The binder covers a patch of the G domain of the GTPase Era from Streptococcus pyogenes, where a strand, neighbouring helices and their loops present a mix of nonpolar, polar and charged groups.

Target sequence: KSGFVAILGRPNVGKSTFLNHVMGQKIAIMSDKAQTTRNKIMGIYTTETEQIVFIDTPGIHKPKTALGDFMVESAYSTLREVETVLFMVPADEKRGKGDDMIIERLKAAKIPVILVINKIDKVHPDQLLEQIDDFRSQMDFKEVVPISALEGNNVPTLIKLLTDNLEE

The starting design is a 63-residue minibinder that lays two helices across this patch.

Starting sequence: NRERRERTDEWLLAFFRAYVEKYLKEPTAENRKKVQDHIRAMKKLAKRNPKIRKELQELLKQV

In silico complex, binder last:
């Protein structure tokens, strides 16, 4: 089984921390050099039977130049090739303009979206429940998965969800 | 839609289970506080989601 999974989110929501937990092995996180030319592949999760290629889609913020428009269009092209999108948000910050930009793009993409709420170790659970309700009011998510990438909590559960949804 | 909410509740319970297991292995004040902070929220979820009630009660007996 193999597939492509995009990870979207504002800067510093924990995407790299999540990937470090997921790969677990010496399989390297994609170098900065690769990210400067194509910026598509963040890492590859590989077992004997399963492979997930995680793709970053930079340039989610509003472009201000023609070059910025080109980078955003490249990210859209990548989204059309993925089976699932992980939309990662931090539990300890309210939904903001950056999140709303991503939500608008995800609604247009017609790809299944899993909301991953990271950093739940940092907030009181009442705040987490309010955040879940707020994001659910903005769009339909295939799943809402609370995790702590820092602690590794629910990360294996999220991976199993992704691998179970791969094409056989 | 109810099934999706119920799965999220199950994953939140799994998070609580992890805090309970950590507390039982290392019963520090910090780990105890993490468990205690979540009890009310887990009970709210169980009120609306019977699928997690039994496991929640079993976890609560351990703390």

All structures and binding effects here come from computed models of the complex, not from measurement. Each variant mutates the working design, meaning the best binder so far, and is compared with it.

## Variant 1

What happens when binder threonine 8, in the first helix, changes to phenylalanine?

Result: The modelled interface deteriorates sharply. Thr8 hydrogen-bonds to target Arg136 and to the backbone of target Val144, against which it also rests. With phenylalanine, the binder cannot be placed reliably, perhaps because the ring is bulky and cannot make those bonds.

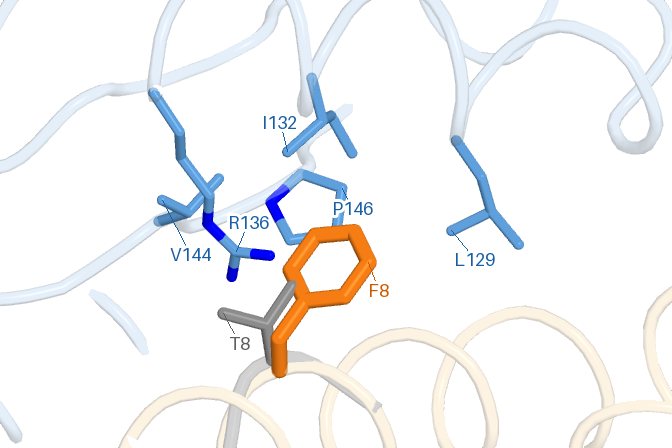
Threonine 8 to phenylalanine, with the old side chain gray, the new one orange and target residues, including Arg136 and Val144, blue. Dashes in these pictures mark polar contacts in a single prediction; the text goes by what most predictions agree on, which may be fewer bonds.

## Variant 2

How does the binder respond to arginine 4 to lysine in the first helix, plus glutamate 26 to aspartate in a loop?

Result: The pair is predicted to be harmless but brings no gain, and is not kept. Like arginine, Lys4 hydrogen-bonds to the backbone of target Phe141 and lies against target Lys142. It adds a salt bridge to target Asp140, while binder Lys44 loses one to target Asp126. Neither residue at position 26 makes lasting contact.

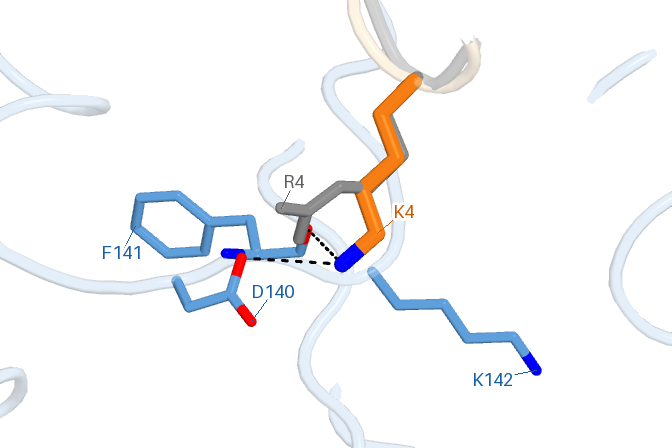
Arginine 4 to lysine, with target Asp140, Phe141 and Lys142.

## Variant 3

What does threonine 8 to lysine do?

Result: Predicted affinity decreases greatly. No dependable binding position emerges. Lysine can donate hydrogen bonds, but it is long and would bring a positive charge near target Arg136, either of which could be the trouble.

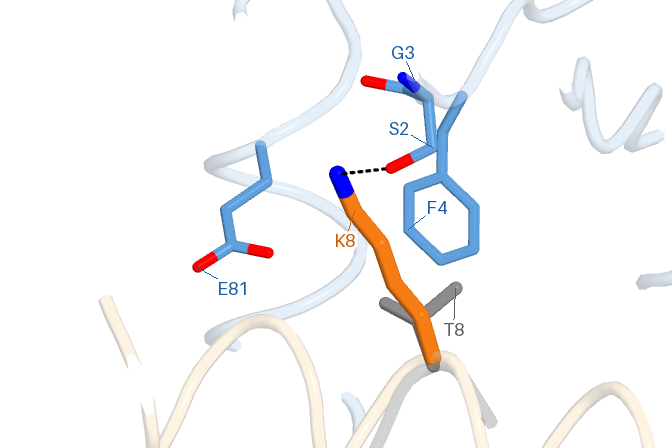
Threonine 8 to lysine, binders superposed, with target Ser2, Gly3, Phe4 and Glu81.

## Variant 4

How do arginine 5 to glutamine and alanine 18 to tyrosine, both in the first helix, fare together?

Result: This variant underperforms in silico. Gln5 still touches target Arg136, without the like charge, and Tyr18 meets target Glu151 and Asn153, where alanine only grazed the latter. However, binder Arg4, Lys44 and Leu45 lose contacts with target Lys142, Asp126 and Leu129, respectively. These losses may outweigh the gains, though neither mutation can be blamed alone.

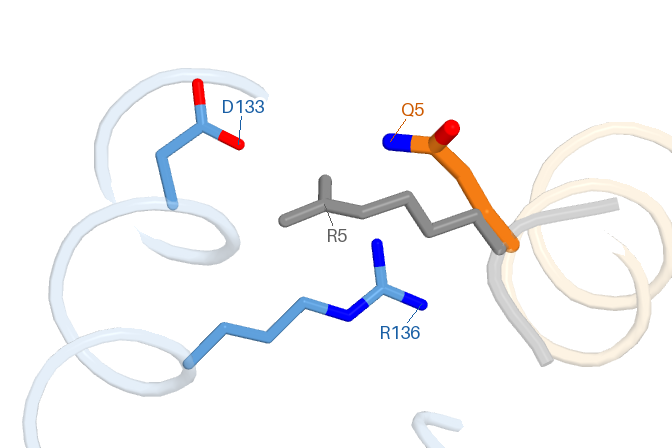
Arginine 5 to glutamine, with target Asp133 and Arg136.

## Variant 5

What follows from arginine 7 to glutamine in the first helix, with aspartate 37 to tyrosine in the second?

Result: The variant is expected to be a much weaker binder, and its placement becomes uncertain. Arg7 forms a salt bridge with target Glu143 that neutral glutamine cannot reproduce. Asp37 just brushes target His124 and Pro125, where tyrosine might not fit. Either mutation, or both, could be responsible.

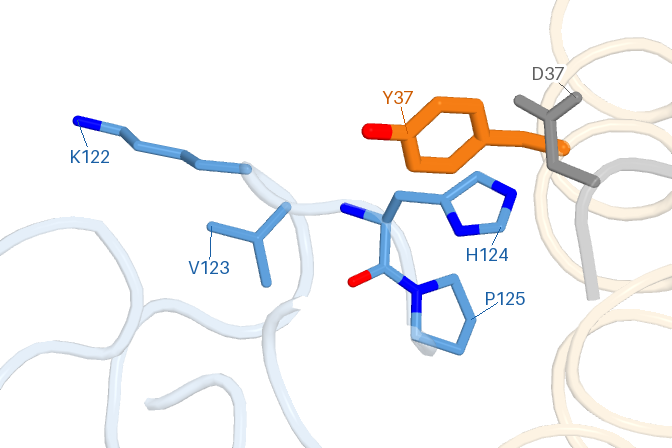
Aspartate 37 to tyrosine, with target Lys122, Val123, His124 and Pro125.

## Variant 6

What is the effect of arginine 4 to tyrosine?

Result: The mutation is predicted to be very harmful, leaving no trustworthy model of the complex. Both arginine and lysine reach the backbone of target Phe141, which suggests that this site suits a flexible, positive side chain better than a rigid ring.

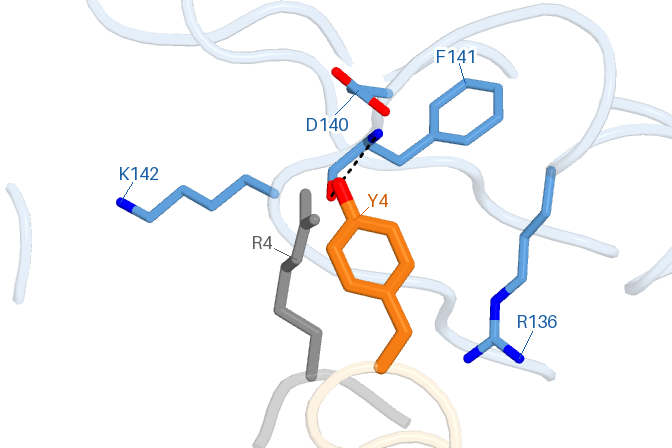
Arginine 4 to tyrosine, with target Arg136, Asp140, Phe141 and Lys142.

## Variant 7

How does alanine 18 to leucine compare with the working design?

Result: Predicted affinity increases, and Leu18 joins the working design. Leucine rests against target Asn153, which alanine hardly reached, so added contact with this loop is a plausible reason. Elsewhere, binder Arg4 gains a hydrogen bond to the backbone of target Lys142, and binder Lys44 loses its salt bridge.

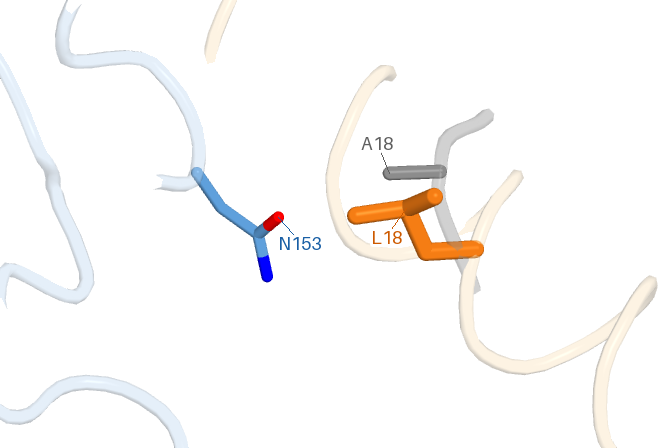
Alanine 18 to leucine, with target Asn153.

## Variant 8

What does alanine 41 to arginine do in the second helix?

Result: The variant underperforms badly in silico. Ala41 sits directly against target Pro125. With arginine the binder finds no convincing position, probably because so close a contact leaves little room for a long, charged side chain.

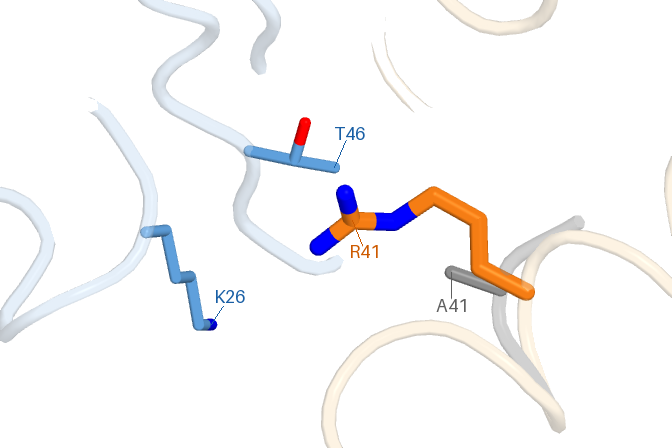
Alanine 41 to arginine, binders superposed, with target Lys26 and Thr46.

## Variant 9

How does threonine 8 to glutamine fare?

Result: A far weaker binder is expected, with no reliable docking arrangement. Glutamine is neutral and can hydrogen-bond, so polarity alone seems insufficient. Phenylalanine, lysine and glutamine are all larger than threonine, pointing to a tight fit beside target Arg136 and Val144.

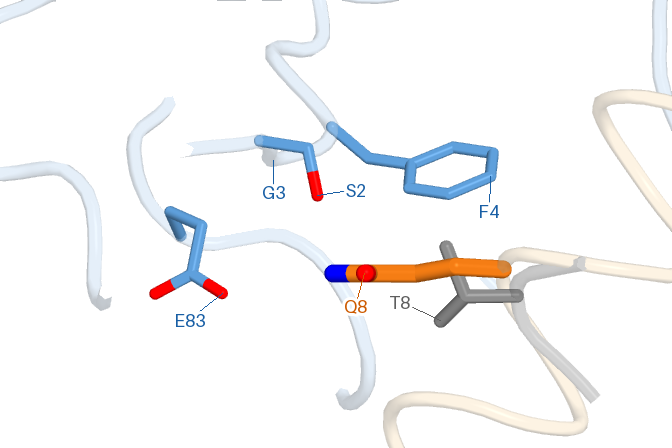
Threonine 8 to glutamine, binders superposed, with target Ser2, Gly3, Phe4 and Glu83.

## Variant 10

What comes of aspartate 37 to histidine?

Result: Predicted affinity decreases steeply. In the working design Asp37 lies against target His124, whereas with histidine the binder's position is in doubt. Together with the earlier tyrosine variant, this suggests that small size, negative charge or both matter here.

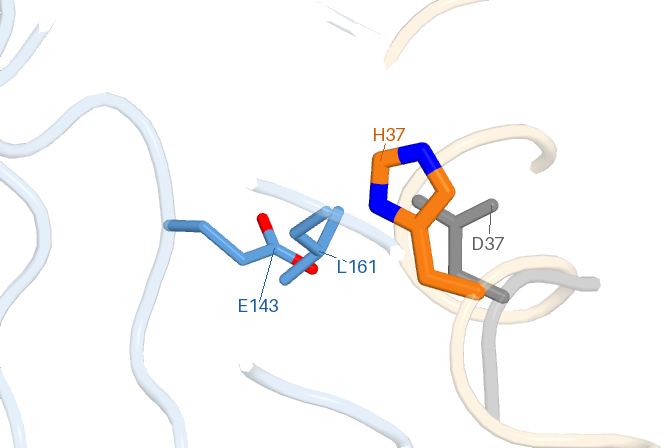
Aspartate 37 to histidine, binders superposed, with target Glu143 and Leu161.

## Variant 11

What happens when leucine 18 to lysine is combined with histidine 38 to arginine, a second-helix mutation?

Result: Predicted affinity is about unchanged, and the working design stays. Lys18 replaces leucine's packing against target Asn153 with a hydrogen bond, while Arg38 touches target Pro125 as histidine did. Binder Lys44 and Arg48 gain salt bridges to target Asp126 and Asp133, but binder Arg4 loses its bonds to the target backbone. The changes may offset each other.

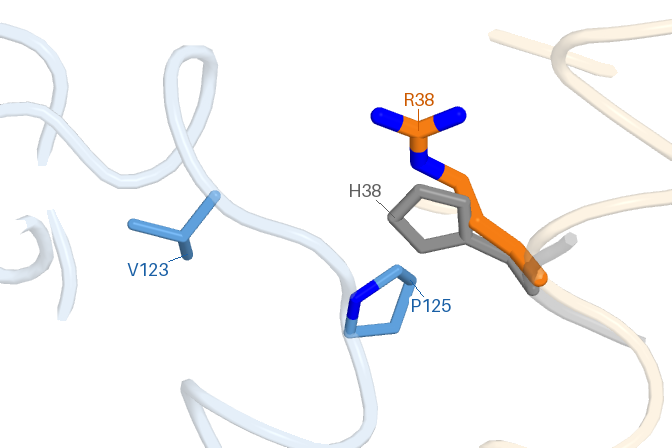
Histidine 38 to arginine, with target Val123 and Pro125.

## Variant 12

What does histidine 38 to arginine do alone?

Result: The modelled interface deteriorates. Both side chains touch target Pro125, so the local contact does not explain it. Losses elsewhere may: binder Trp11 parts from target Val144 and Leu161, and binder Lys34 loses its hydrogen bond to the backbone of target Asp121, although binder Lys44 regains its salt bridge.

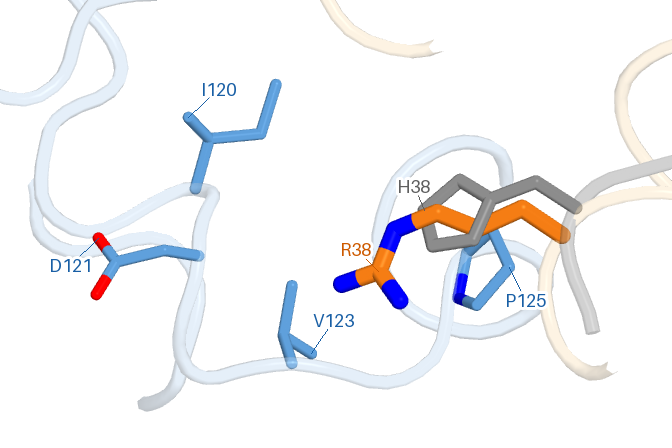
Histidine 38 to arginine, with target Ile120, Asp121, Val123 and Pro125.

## Variant 13

What does leucine 18 to lysine do alone?

Result: The mutation is predicted to be helpful and is carried forward. Lys18 hydrogen-bonds to target Asn153, whose amide may prefer a polar partner to leucine's hydrocarbon. Binder Trp11 loses its contact with target Val144. The gain suggests that Arg38 masked lysine's benefit when the two were paired.

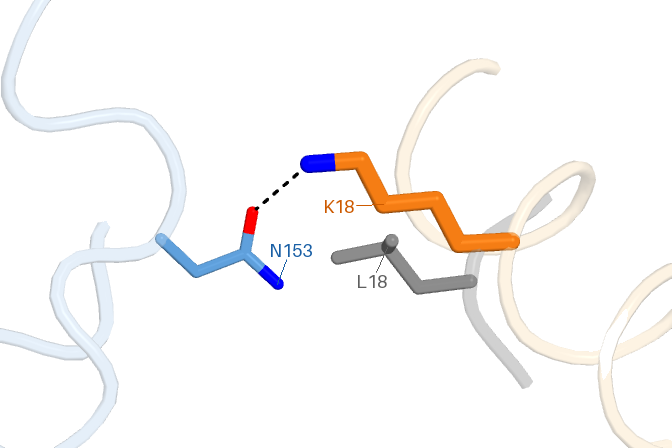
Leucine 18 to lysine, with target Asn153.

## Variant 14

How do leucine 13 to tyrosine and phenylalanine 15 to tyrosine, both in the first helix, affect the design?

Result: The variant slightly outperforms the working design in silico, and both mutations are kept. Tyr15 retains phenylalanine's contacts with target Ile120 and Asn153, gives up those with target Pro146, Ile147 and Asn154, and hydrogen-bonds to the backbone of target Ile120 and Asp121. Binder Leu12 and Phe16 gain nonpolar contacts, while binder Lys18 and Lys34 lose their hydrogen bonds and binder Leu45 leaves target Leu129. Position 13 has no consistent contact before or after, so the hydroxyl of Tyr15 is the likelier contributor, but it is not tested alone.

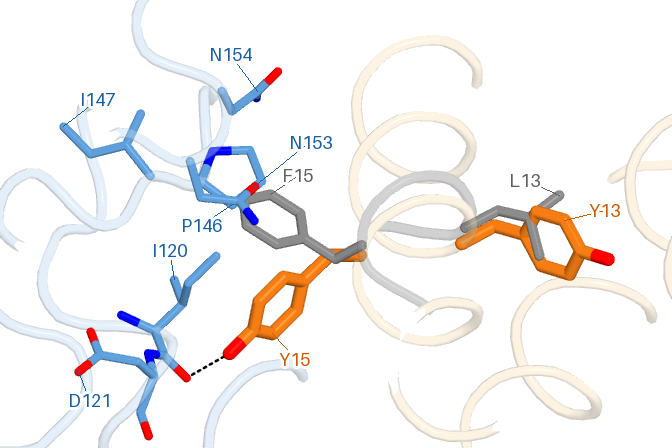
Phenylalanine 15 to tyrosine and leucine 13 to tyrosine, with target residues including Ile120, Asp121 and Asn153.

## Variant 15

With Tyr13, Tyr15 and Lys18 in the binder, what does histidine 38 to arginine do?

Result: The modelled interface holds about level, and the mutation is not adopted. Arg38 keeps the contact with target Pro125 and adds a hydrogen bond to the backbone of target Val123. Binder Arg5 pairs with target Asp133 and binder Lys18 again bonds to target Asn153, but binder Phe16 and Lys44 lose touch with target Leu129. The lost packing may cancel the polar gains.

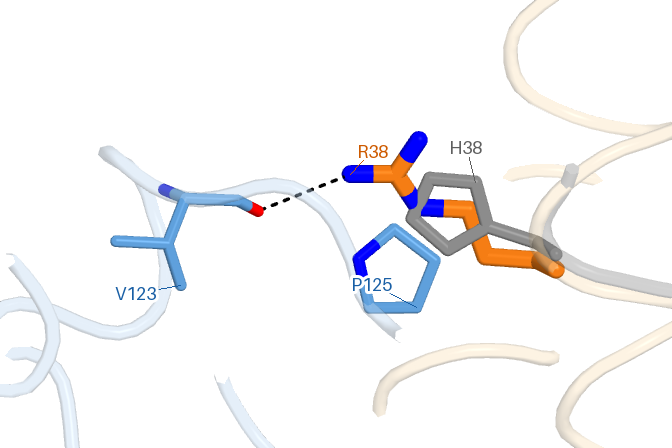
Histidine 38 to arginine, with target Val123 and Pro125.

## What this target wants

The best design is variant 14, which carries leucine 13 to tyrosine, phenylalanine 15 to tyrosine and alanine 18 to lysine. Its interface is modelled with confidence, and it is expected to be a much stronger binder than the starting design.

Final sequence: NRERRERTDEWLYAYFRKYVEKYLKEPTAENRKKVQDHIRAMKKLAKRNPKIRKELQELLKQV

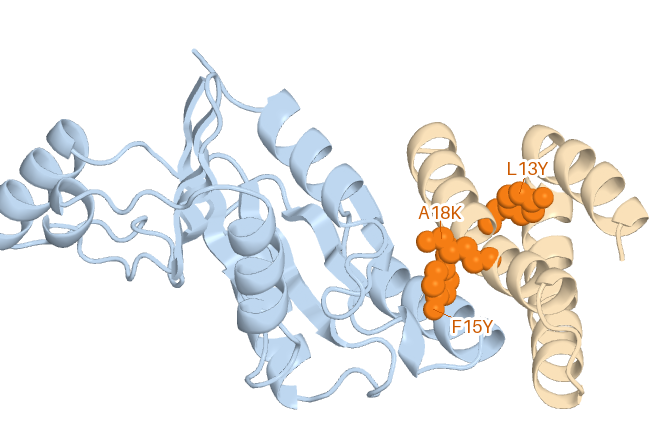
The final complex, with the target pale blue, the binder pale orange and side chains that differ from the start as orange spheres.

Along the binder's first helix, the predictions favor a compact threonine at position 8, bonded to target Arg136 and the backbone of target Val144, and a long, positive side chain at position 4. Binder Arg7 pairs with target Glu143 and seems worth keeping, though it is never mutated alone. Binder Trp11, Leu12 and Phe16, none of them varied, cover the nonpolar surface around target Pro125, Leu128 and Pro146.

The predicted gains appear to centre on the region around target Asn153. Lysine is favored at binder position 18, although its hydrogen bond is absent from the final model. More tentatively, tyrosine suits position 15, where it can bond to the target backbone.

On the second helix, facing target His124 and Pro125, the predictions favor keeping the small Asp37 and Ala41, along with His38, where arginine is at best neutral. They argue most strongly against larger side chains at position 8, aromatic rings at positions 4 and 37, and arginine at position 41.